The target is the C-terminal domain-containing protein of transcription elongation factor GreA/GreB from Cupriavidus, possibly only one domain of it. Proteins of this family bind RNA polymerase and help stalled transcription to restart. The binder is a nanobody, a single antibody domain that makes most of its contacts through three loops, CDR1, CDR2 and CDR3. The structures and the judgments of binding below all came from computer modelling; nothing was measured in a laboratory.

The chemical problem was a mixed surface. The site offered greasy side chains, which reward apolar contact and shed water when covered, but acidic groups sat close by, and these repel negative charge and attract positive charge. A binder had to satisfy both kinds of neighbor at once.

Target sequence: MRNTVFLTAAEAARLRELAVSTRTAPELRRSLHAVLDRAEIRPAQALPAAVVRLHAPFLCIEVRHREHFHWRIVYPEQADFGRGWLSVLSPAGVALLGTPVGCPVRLPVEGDGQALELLVEEVLPG
Starting nanobody sequence: QVQLVESGGGLVQAGGSLRLSCAASGRTSEIDIMAWFRQAPGKEREFVAAVNLFGDTEYADSVKGRFTISRDNAKNTVFLQMNSLKPEDTAVYYCAAARAGIRLPNPDDYAYWGQGTQVTVSS

Predicted complex (target, then binder):
């Protein structure tokens, strides 16, 4: 994980709480700790516009099928993936948080299928 | 057009387990969300669980902790592992599929449906 994750103080505190929870799967807990290790705390008005952040809507394309998605990453209790609200603990949510516009992310998925490649096209104003 | 075929239903004692499968064929690139619904006699079709291409899952409260939905993207197949089965789980279980951007519990938002598979849980 190479990208800086920009968080408010409140967001960082909540992610730390999730990272220590025994209800979080070990793989996701490790990923969440790795995300927190590269976190930079800023006031909300100083968060960069062109990087995937909590609660900020973004456009994403799955490259192979050219499928477009309107997503935002939220805390697990807010998740509703039918509406495009992805849990920060989901495989895509964990992988996409902190990703700059134009950067691809590879996401291995269950089964014998190929990894999916996601490209962040745009981060939208909230 | 997409065809969905369910399998794995049957008769099981309370406390038992069953695993349902649903294989999708045809234009499967049109599928982002796969789901299970169920319908007991005289009742409306009820949401059970859903999963997207990326492994996000959602469950009805009545099955949370007992049922697990999973998906094999290479085989275009969704599974429902049903543990700790109760007589009230008796129903025809239907596989459904849709593109993203839907209300998960609303059957009217799903474009494709299987014929259903019977699950009967005896007390």

Residues are numbered sequentially along each chain as shown, not by an antibody scheme. In the starting model, the binder's Phe54 in CDR2 lay against the target's Phe69, Trp71, Leu107, Leu116 and Leu118. Several other CDR2 residues, along with Ile33 of CDR1 and Leu104 of CDR3, met the target's Phe81. The binder's Asp32 sat near the target's Glu67, negative beside negative. Each step below was compared with the running best, the best design up to that point.

Step 1 made the swap Gly101→Leu in CDR3. Gly101 had paired with the target's Gly82, backbone to backbone. The new version was expected to be a much weaker binder, and the running best stayed as it was. The model gave no trustworthy placement for Leu101, so no new contacts could be read. Glycine has no side chain, and the likely trouble was finding room for leucine's bulk so close to the target's backbone.

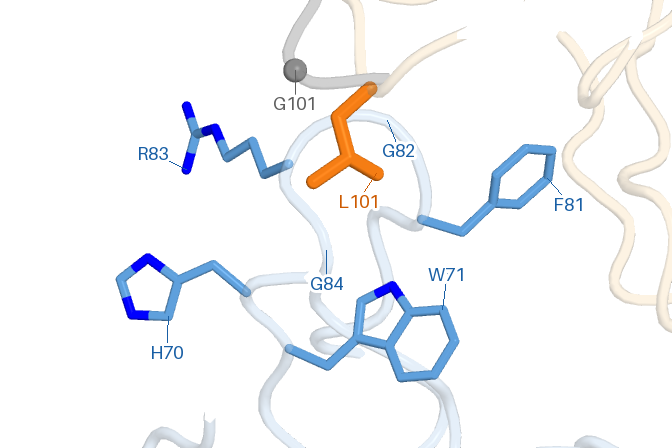
Close-up of Gly101→Leu, with the old side chain in gray, the new one in orange and the target's residues, including His70, Trp71, Gly82 and Arg83, in blue. These views use one predicted model apiece and draw its polar contacts as dashes; the text goes by what most predictions agree on, which may be fewer bonds.

Step 2 combined Glu58→Lys in CDR2 with Ala100→Gln in CDR3. Glu58 had rested on the target's Phe81, and Ala100 on Phe69. Together the swaps were predicted to be beneficial, and both were carried forward. Lys58 made only slight contact with Phe81. Gln100 hydrogen-bonded to the backbone of the target's His70 and to Trp71, and also lay against His70. Nearby, Phe54 gained Ala92 but gave up Phe69 and Leu118, while Asp32 was no longer listed near Glu67. A plausible reason is that glutamine could form hydrogen bonds that alanine's side chain cannot, but the pair was never split, so neither swap can claim the credit.

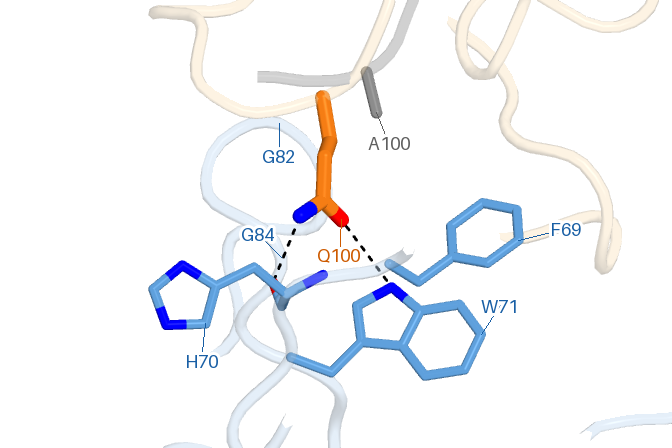
Close-up of Ala100→Gln, with the target's Phe69, His70, Trp71, Gly82 and Gly84.

Step 3 paired Leu53→Tyr with Asp56→Glu, both in CDR2. In the running best, Leu53 touched the target's Phe69 and Asp56 touched Phe81. The double swap was expected to be a weaker binder and was dropped. Tyr53 moved to Leu116, and Glu56 kept Phe81 while hydrogen-bonding to Ser90. Gln100 lost its hydrogen bond to Trp71, which may have contributed, though the contacts do not show which swap did the harm.

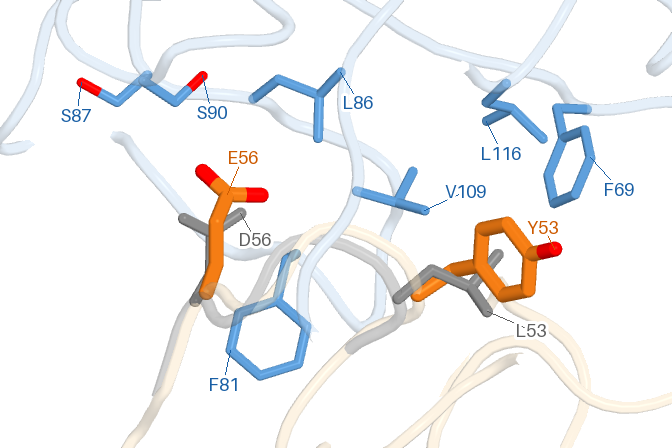
Close-up of Leu53→Tyr and Asp56→Glu, with the target's Phe69, Phe81, Ser90 and Leu116.

Step 4 joined Phe54→Asn with Leu104→Ala. Phe54 now covered the target's Trp71, Ala92, Leu107 and Leu116, while Leu104 of CDR3 lay on Phe81 and Gly82. The prediction was strongly deleterious, so the running best did not change. Neither new residue was placed with confidence. Both swaps removed apolar surface, and that is the probable cost, but this step alone could not divide it between them.

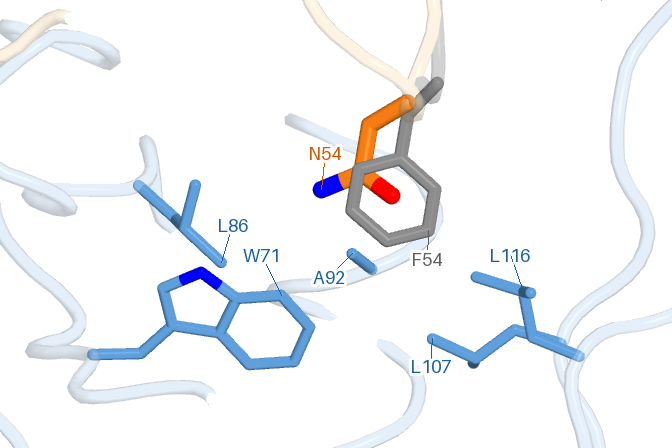
Close-up of Phe54→Asn, the variant laid onto the earlier design's pose, with the target's Trp71, Leu86, Ala92, Leu107 and Leu116.

Step 5 tested Ile102→Thr in CDR3. Ile102 had paired with the target's Gly82 through its backbone. The variant was predicted to be deleterious, though not drastically so, and was set aside. Thr102 kept the backbone pairing, so that bond cannot account for the loss. Phe54 regained Phe69 and Leu118, but Ile33 let go of Gly82 and Leu53 of Phe69. Threonine is smaller and more polar than isoleucine, which may have suited this spot less well.

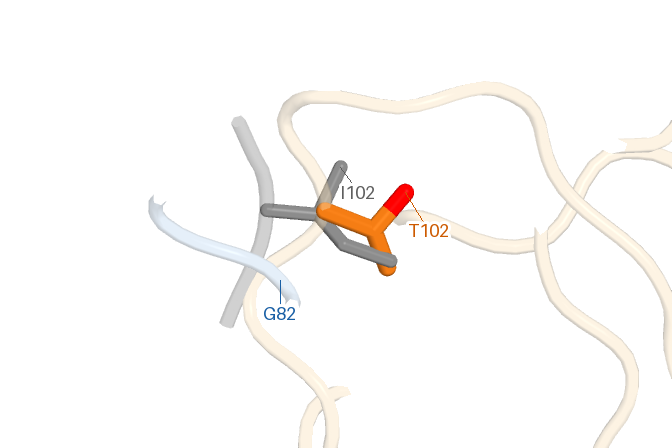
Close-up of Ile102→Thr, with the target's Gly82.

Step 6 returned to CDR2 with Phe54→Tyr alone. Phe54 had the same apolar neighbors as in step 4: Trp71, Ala92, Leu107 and Leu116 of the target. Tyrosine keeps the aromatic ring and adds a hydroxyl group. Much weaker binding was expected, and phenylalanine stayed. The model offered no reliable position for Tyr54. The likely lesson is that a polar group was poorly tolerated among such greasy neighbors.

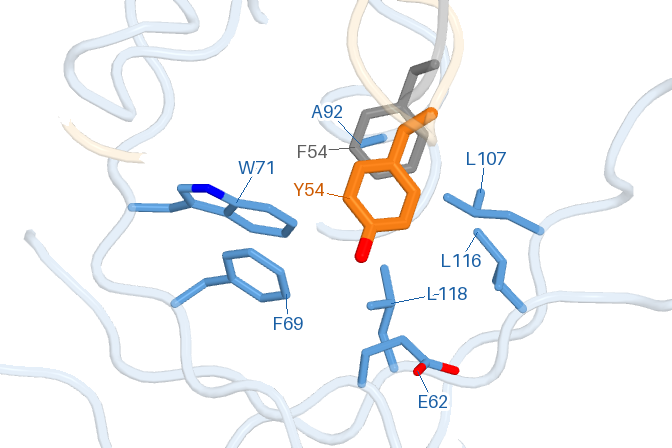
Close-up of Phe54→Tyr, with the target's Phe69, Trp71, Ala92, Leu107 and Leu116.

Step 7 again used Leu53→Tyr, this time with Asp56→Asn. As before, Leu53 met the target's Phe69 and Asp56 met Phe81. This pair was predicted to be strongly deleterious and went no further. The whole binder was modelled in a different pose, with Tyr53 only grazing the target's Arg23 and Asn56 against Ala79, Asp80 and Phe81, hydrogen-bonded to the backbone of Ala79. With Tyr53 present in both pairs, asparagine at 56 fared worse than glutamate had in step 3. Losing the negative charge may have mattered, but the changed pose makes any contact-by-contact reading unsafe.

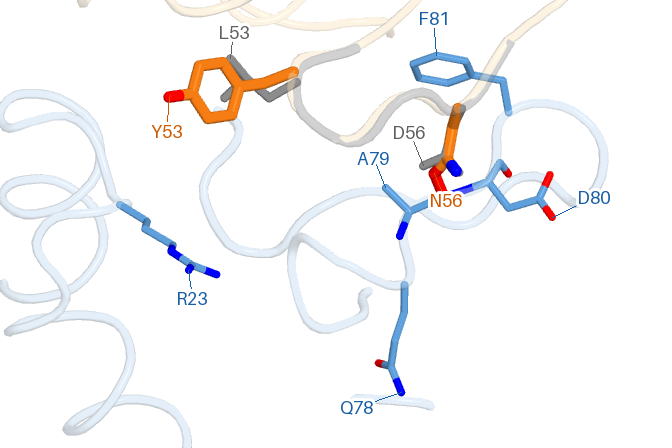
Close-up of Leu53→Tyr and Asp56→Asn, the old binder laid onto the new pose, with the target's Arg23, Ala79, Asp80 and Phe81.

Step 8 was Ala50→Val in CDR2, where Ala50 lay against the target's Phe81. The variant was expected to bind far more weakly, and alanine was kept. Val50 could not be placed with confidence. Since both residues are apolar, the extra size of valine is the likelier problem.

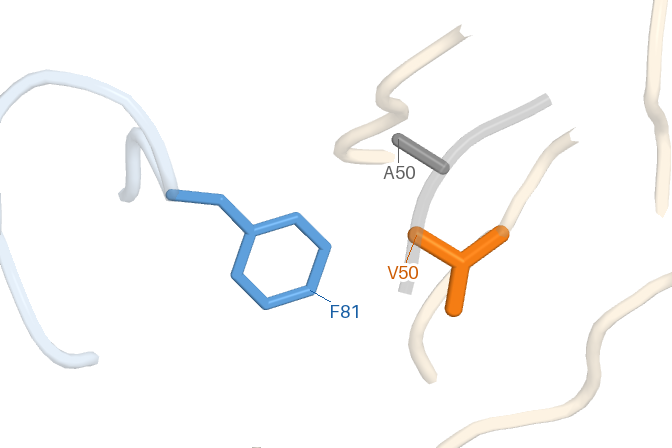
Close-up of Ala50→Val, with the target's Phe81.

Step 9 made the swap Leu53→Ile, exchanging one apolar side chain for another of the same size but different branching. Leu53 had touched the target's Phe69. This version was predicted to be beneficial and became the running best. Ile53 settled on Leu116, and Phe54 reached Leu86. There were apparent costs too: Gln100 lost its hydrogen bond to Trp71, and the binder's Glu30 came near Glu67, like charge to like. The better fit of the apolar side chains may have outweighed these. Step 3 had shown a similar shift to Leu116 and the same lost bond with the opposite result, so those contacts alone do not decide the matter.

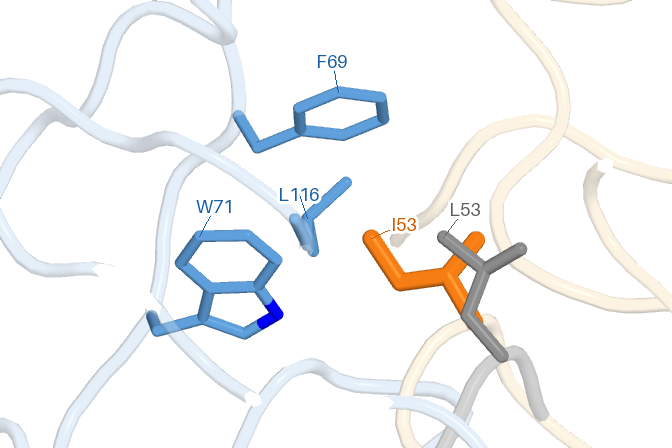
Close-up of Leu53→Ile, with the target's Phe69, Trp71 and Leu116.

Step 10 combined Ser29→Asp in CDR1 with Phe54→Met. Ser29 had rested on the target's His65 and hydrogen-bonded to Glu67; Phe54 covered Trp71, Leu86, Ala92, Leu107, Leu116 and Leu118. The outcome was predicted to be strongly deleterious, and neither swap was kept. Asp29 had little contact left with His65 or Glu67, and Met54 lost Leu86 and Leu107. The binder's Arg99 also lost its salt bridge with Glu67 and its hydrogen bond to the backbone of His68. A new negative charge near Glu67 may have contributed, but the two swaps cannot be separated.

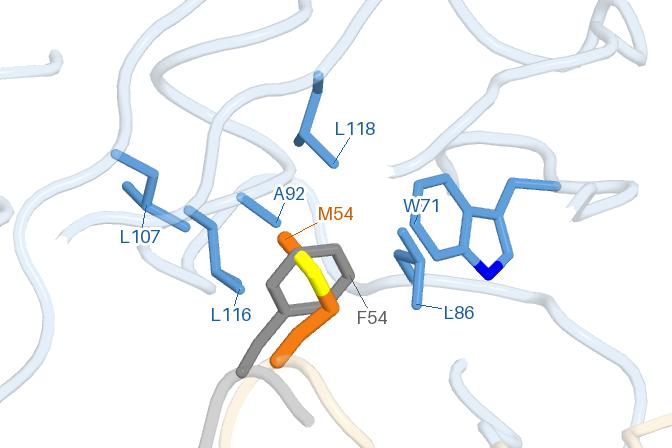
Close-up of Phe54→Met, with the target's Trp71, Leu86, Ala92, Leu107, Leu116 and Leu118.

Step 11 changed Asn52→Gly in CDR2, where Asn52 had lain on the target's Phe81. The result was expected to be a weaker binder, so asparagine stayed. Gly52 hardly reached Phe81, Lys58 also left that ring, and Ile102 no longer lay against Gly82. Ile53 gained a backbone pairing with Glu110, and Glu30 moved out of Glu67's neighborhood, yet neither change rescued the design. The missing side chain is the simplest explanation.

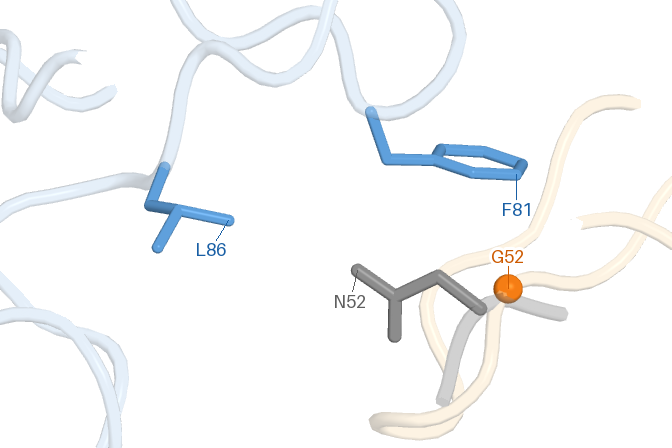
Close-up of Asn52→Gly, with the target's Phe81 and Leu86.

Step 12 brought together Ala50→Val and Phe54→Ser. Ala50 sat on the target's Phe81, and Phe54 on the apolar group from Trp71 to Leu118 described in step 10. Strongly deleterious was the prediction, and the running best was retained. Neither replacement had a dependable placement. Val50 had already fared very badly alone in step 8, so the added harm from small, polar Ser54, though plausible, was not isolated.

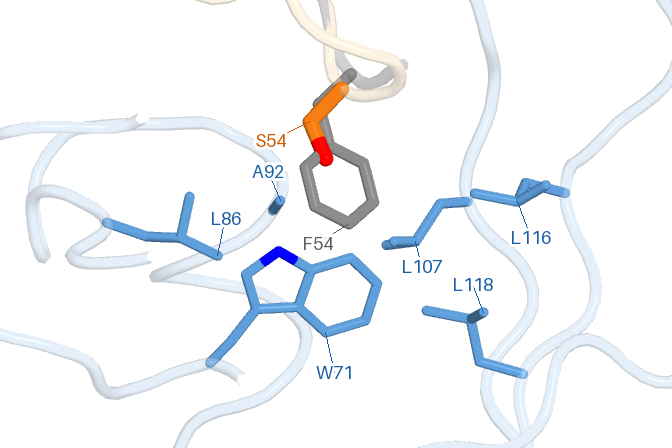
Close-up of Phe54→Ser, the variant laid onto the earlier design's pose, with the target's Trp71, Leu86, Ala92, Leu107, Leu116 and Leu118.

Step 13 tried Val51→His in CDR2. Val51 had made only marginal contact with the target's Phe81. Even so, the variant was expected to be a much weaker binder and was discarded. His51 touched Phe81 just as lightly, but Ala50 lost Phe81, Ser29 lost His65, and Asp32 replaced Glu30 as the acidic residue close to Glu67. Histidine's larger, more polar side chain may have disturbed its surroundings, although its own contacts do not show how.

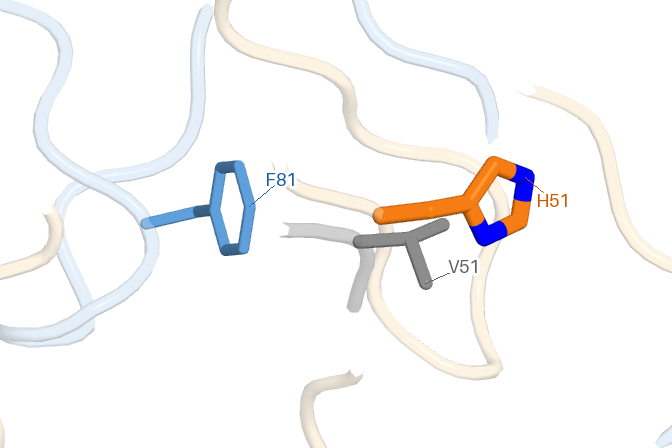
Close-up of Val51→His, with the target's Phe81.

Step 14 was Thr57→Glu, also in CDR2 and also at a residue that only brushed the target's Phe81. It was predicted to be strongly deleterious, and threonine remained. Glu57 made the same faint contact, and the listed change was that Phe54 lost Leu86. That seems too little to explain so large a drop, so the cause stays open.

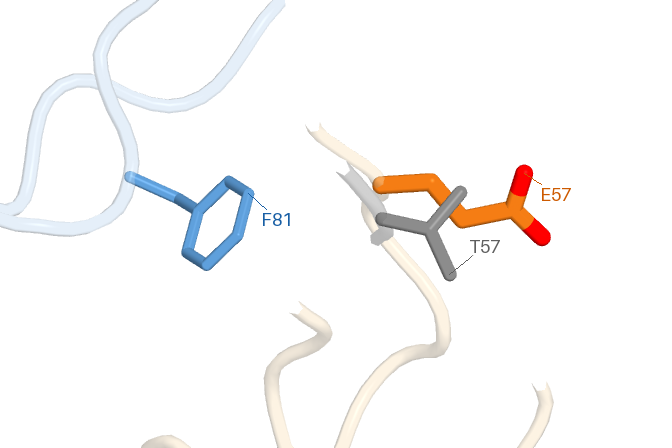
Close-up of Thr57→Glu, with the target's Phe81.

Step 15 revisited CDR3 with Ile102→His. Ile102 both paired with the backbone of the target's Gly82 and lay against that residue. Binding was expected to be far weaker, and isoleucine was retained. His102 had no credible placement. As with threonine in step 5, a more polar side chain was disfavored here, this time more severely.

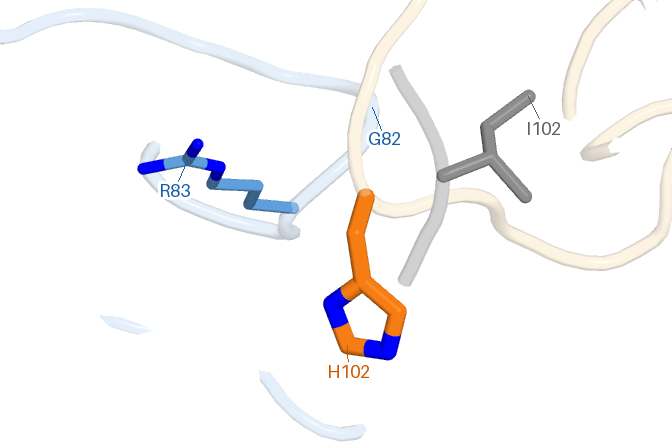
Close-up of Ile102→His, with the target's Gly82 and Arg83.

Step 16 paired Asn52→Thr with Asp56→Glu. Both original residues lay on the target's Phe81. The combination was predicted to be strongly deleterious and was not adopted. Neither new side chain could be located reliably, so the contacts offer no explanation, and the harm cannot be assigned to one swap.

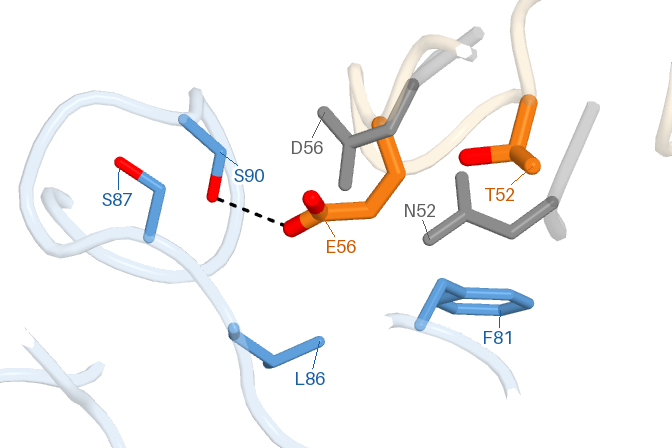
Close-up of Asn52→Thr and Asp56→Glu, with the target's Phe81, Leu86, Ser87 and Ser90.

Step 17 changed Ser29→Arg in CDR1, bringing a positive charge toward an acidic neighbor. Ser29 touched the target's His65 and hydrogen-bonded to Glu67. The variant was expected to be a weaker binder, and serine was kept. Arg29 lay against Glu67, but no salt bridge appeared, and the contact with His65 and serine's hydrogen bond were gone. Those losses probably outweighed the attraction that opposite charges would suggest.

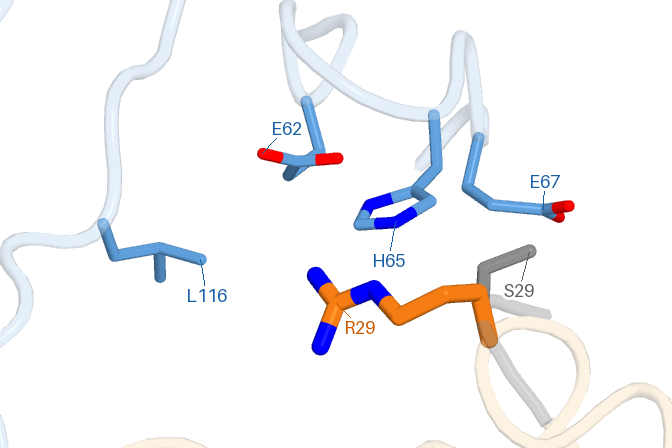
Close-up of Ser29→Arg, with the target's Glu62, His65, Glu67 and Leu116.

Step 18 made the swap Glu30→Ser in CDR1. Glu30 had been close to the target's Glu67, a pairing of like charges. The change was predicted to be beneficial and was carried forward. Ser30 had scarcely any contact with Glu67, so the gain probably came from removing repulsion rather than from building a new bond.

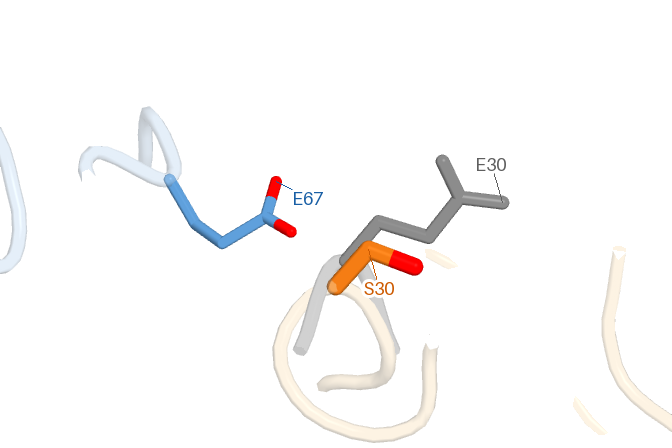
Close-up of Glu30→Ser, with the target's Glu67.

That version was the overall best. It carried Glu30→Ser, Leu53→Ile, Glu58→Lys and Ala100→Gln, and was expected to be a much stronger binder than the starting design.

Final nanobody sequence: QVQLVESGGGLVQAGGSLRLSCAASGRTSSIDIMAWFRQAPGKEREFVAAVNIFGDTKYADSVKGRFTISRDNAKNTVFLQMNSLKPEDTAVYYCAAARQGIRLPNPDDYAYWGQGTQVTVSS

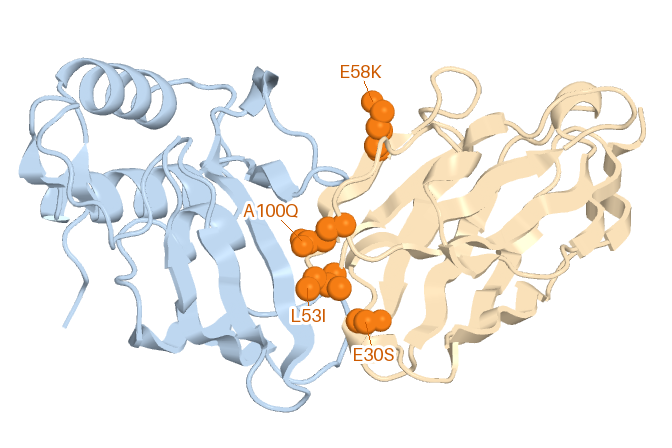
The whole final complex, with the target in pale blue, the binder in pale orange and the side chains that differ from the start shown as orange spheres.

What, then, did this target want from a binder? The predictions favored a large, wholly apolar aromatic at position 54, set among the target's Trp71, Leu86, Ala92, Leu107 and Leu116. Tyrosine failed there on its own; asparagine, serine and methionine failed only in company, so the case against them is less direct. Position 53 favored isoleucine over leucine, while tyrosine was tested only alongside changes at 56.

Around the target's Phe81 and Gly82, the predictions favored small Ala50, Asn52 rather than glycine, Gly101 without a side chain, and apolar Ile102. Asp56 and Leu104 are best left alone for now, since their replacements were never tested singly. Val51 and Thr57 showed that a residue with little direct contact can still be costly to change.

Near the target's Glu67, the predictions favored keeping Ser29, avoiding a negative charge at position 30, and preserving the salt bridges from Arg27 and Arg99. Positive charge was not a cure-all, as Arg29 showed. Gln100, hydrogen-bonded to His70, and Lys58 belong to the favored design, but their separate contributions remain unknown.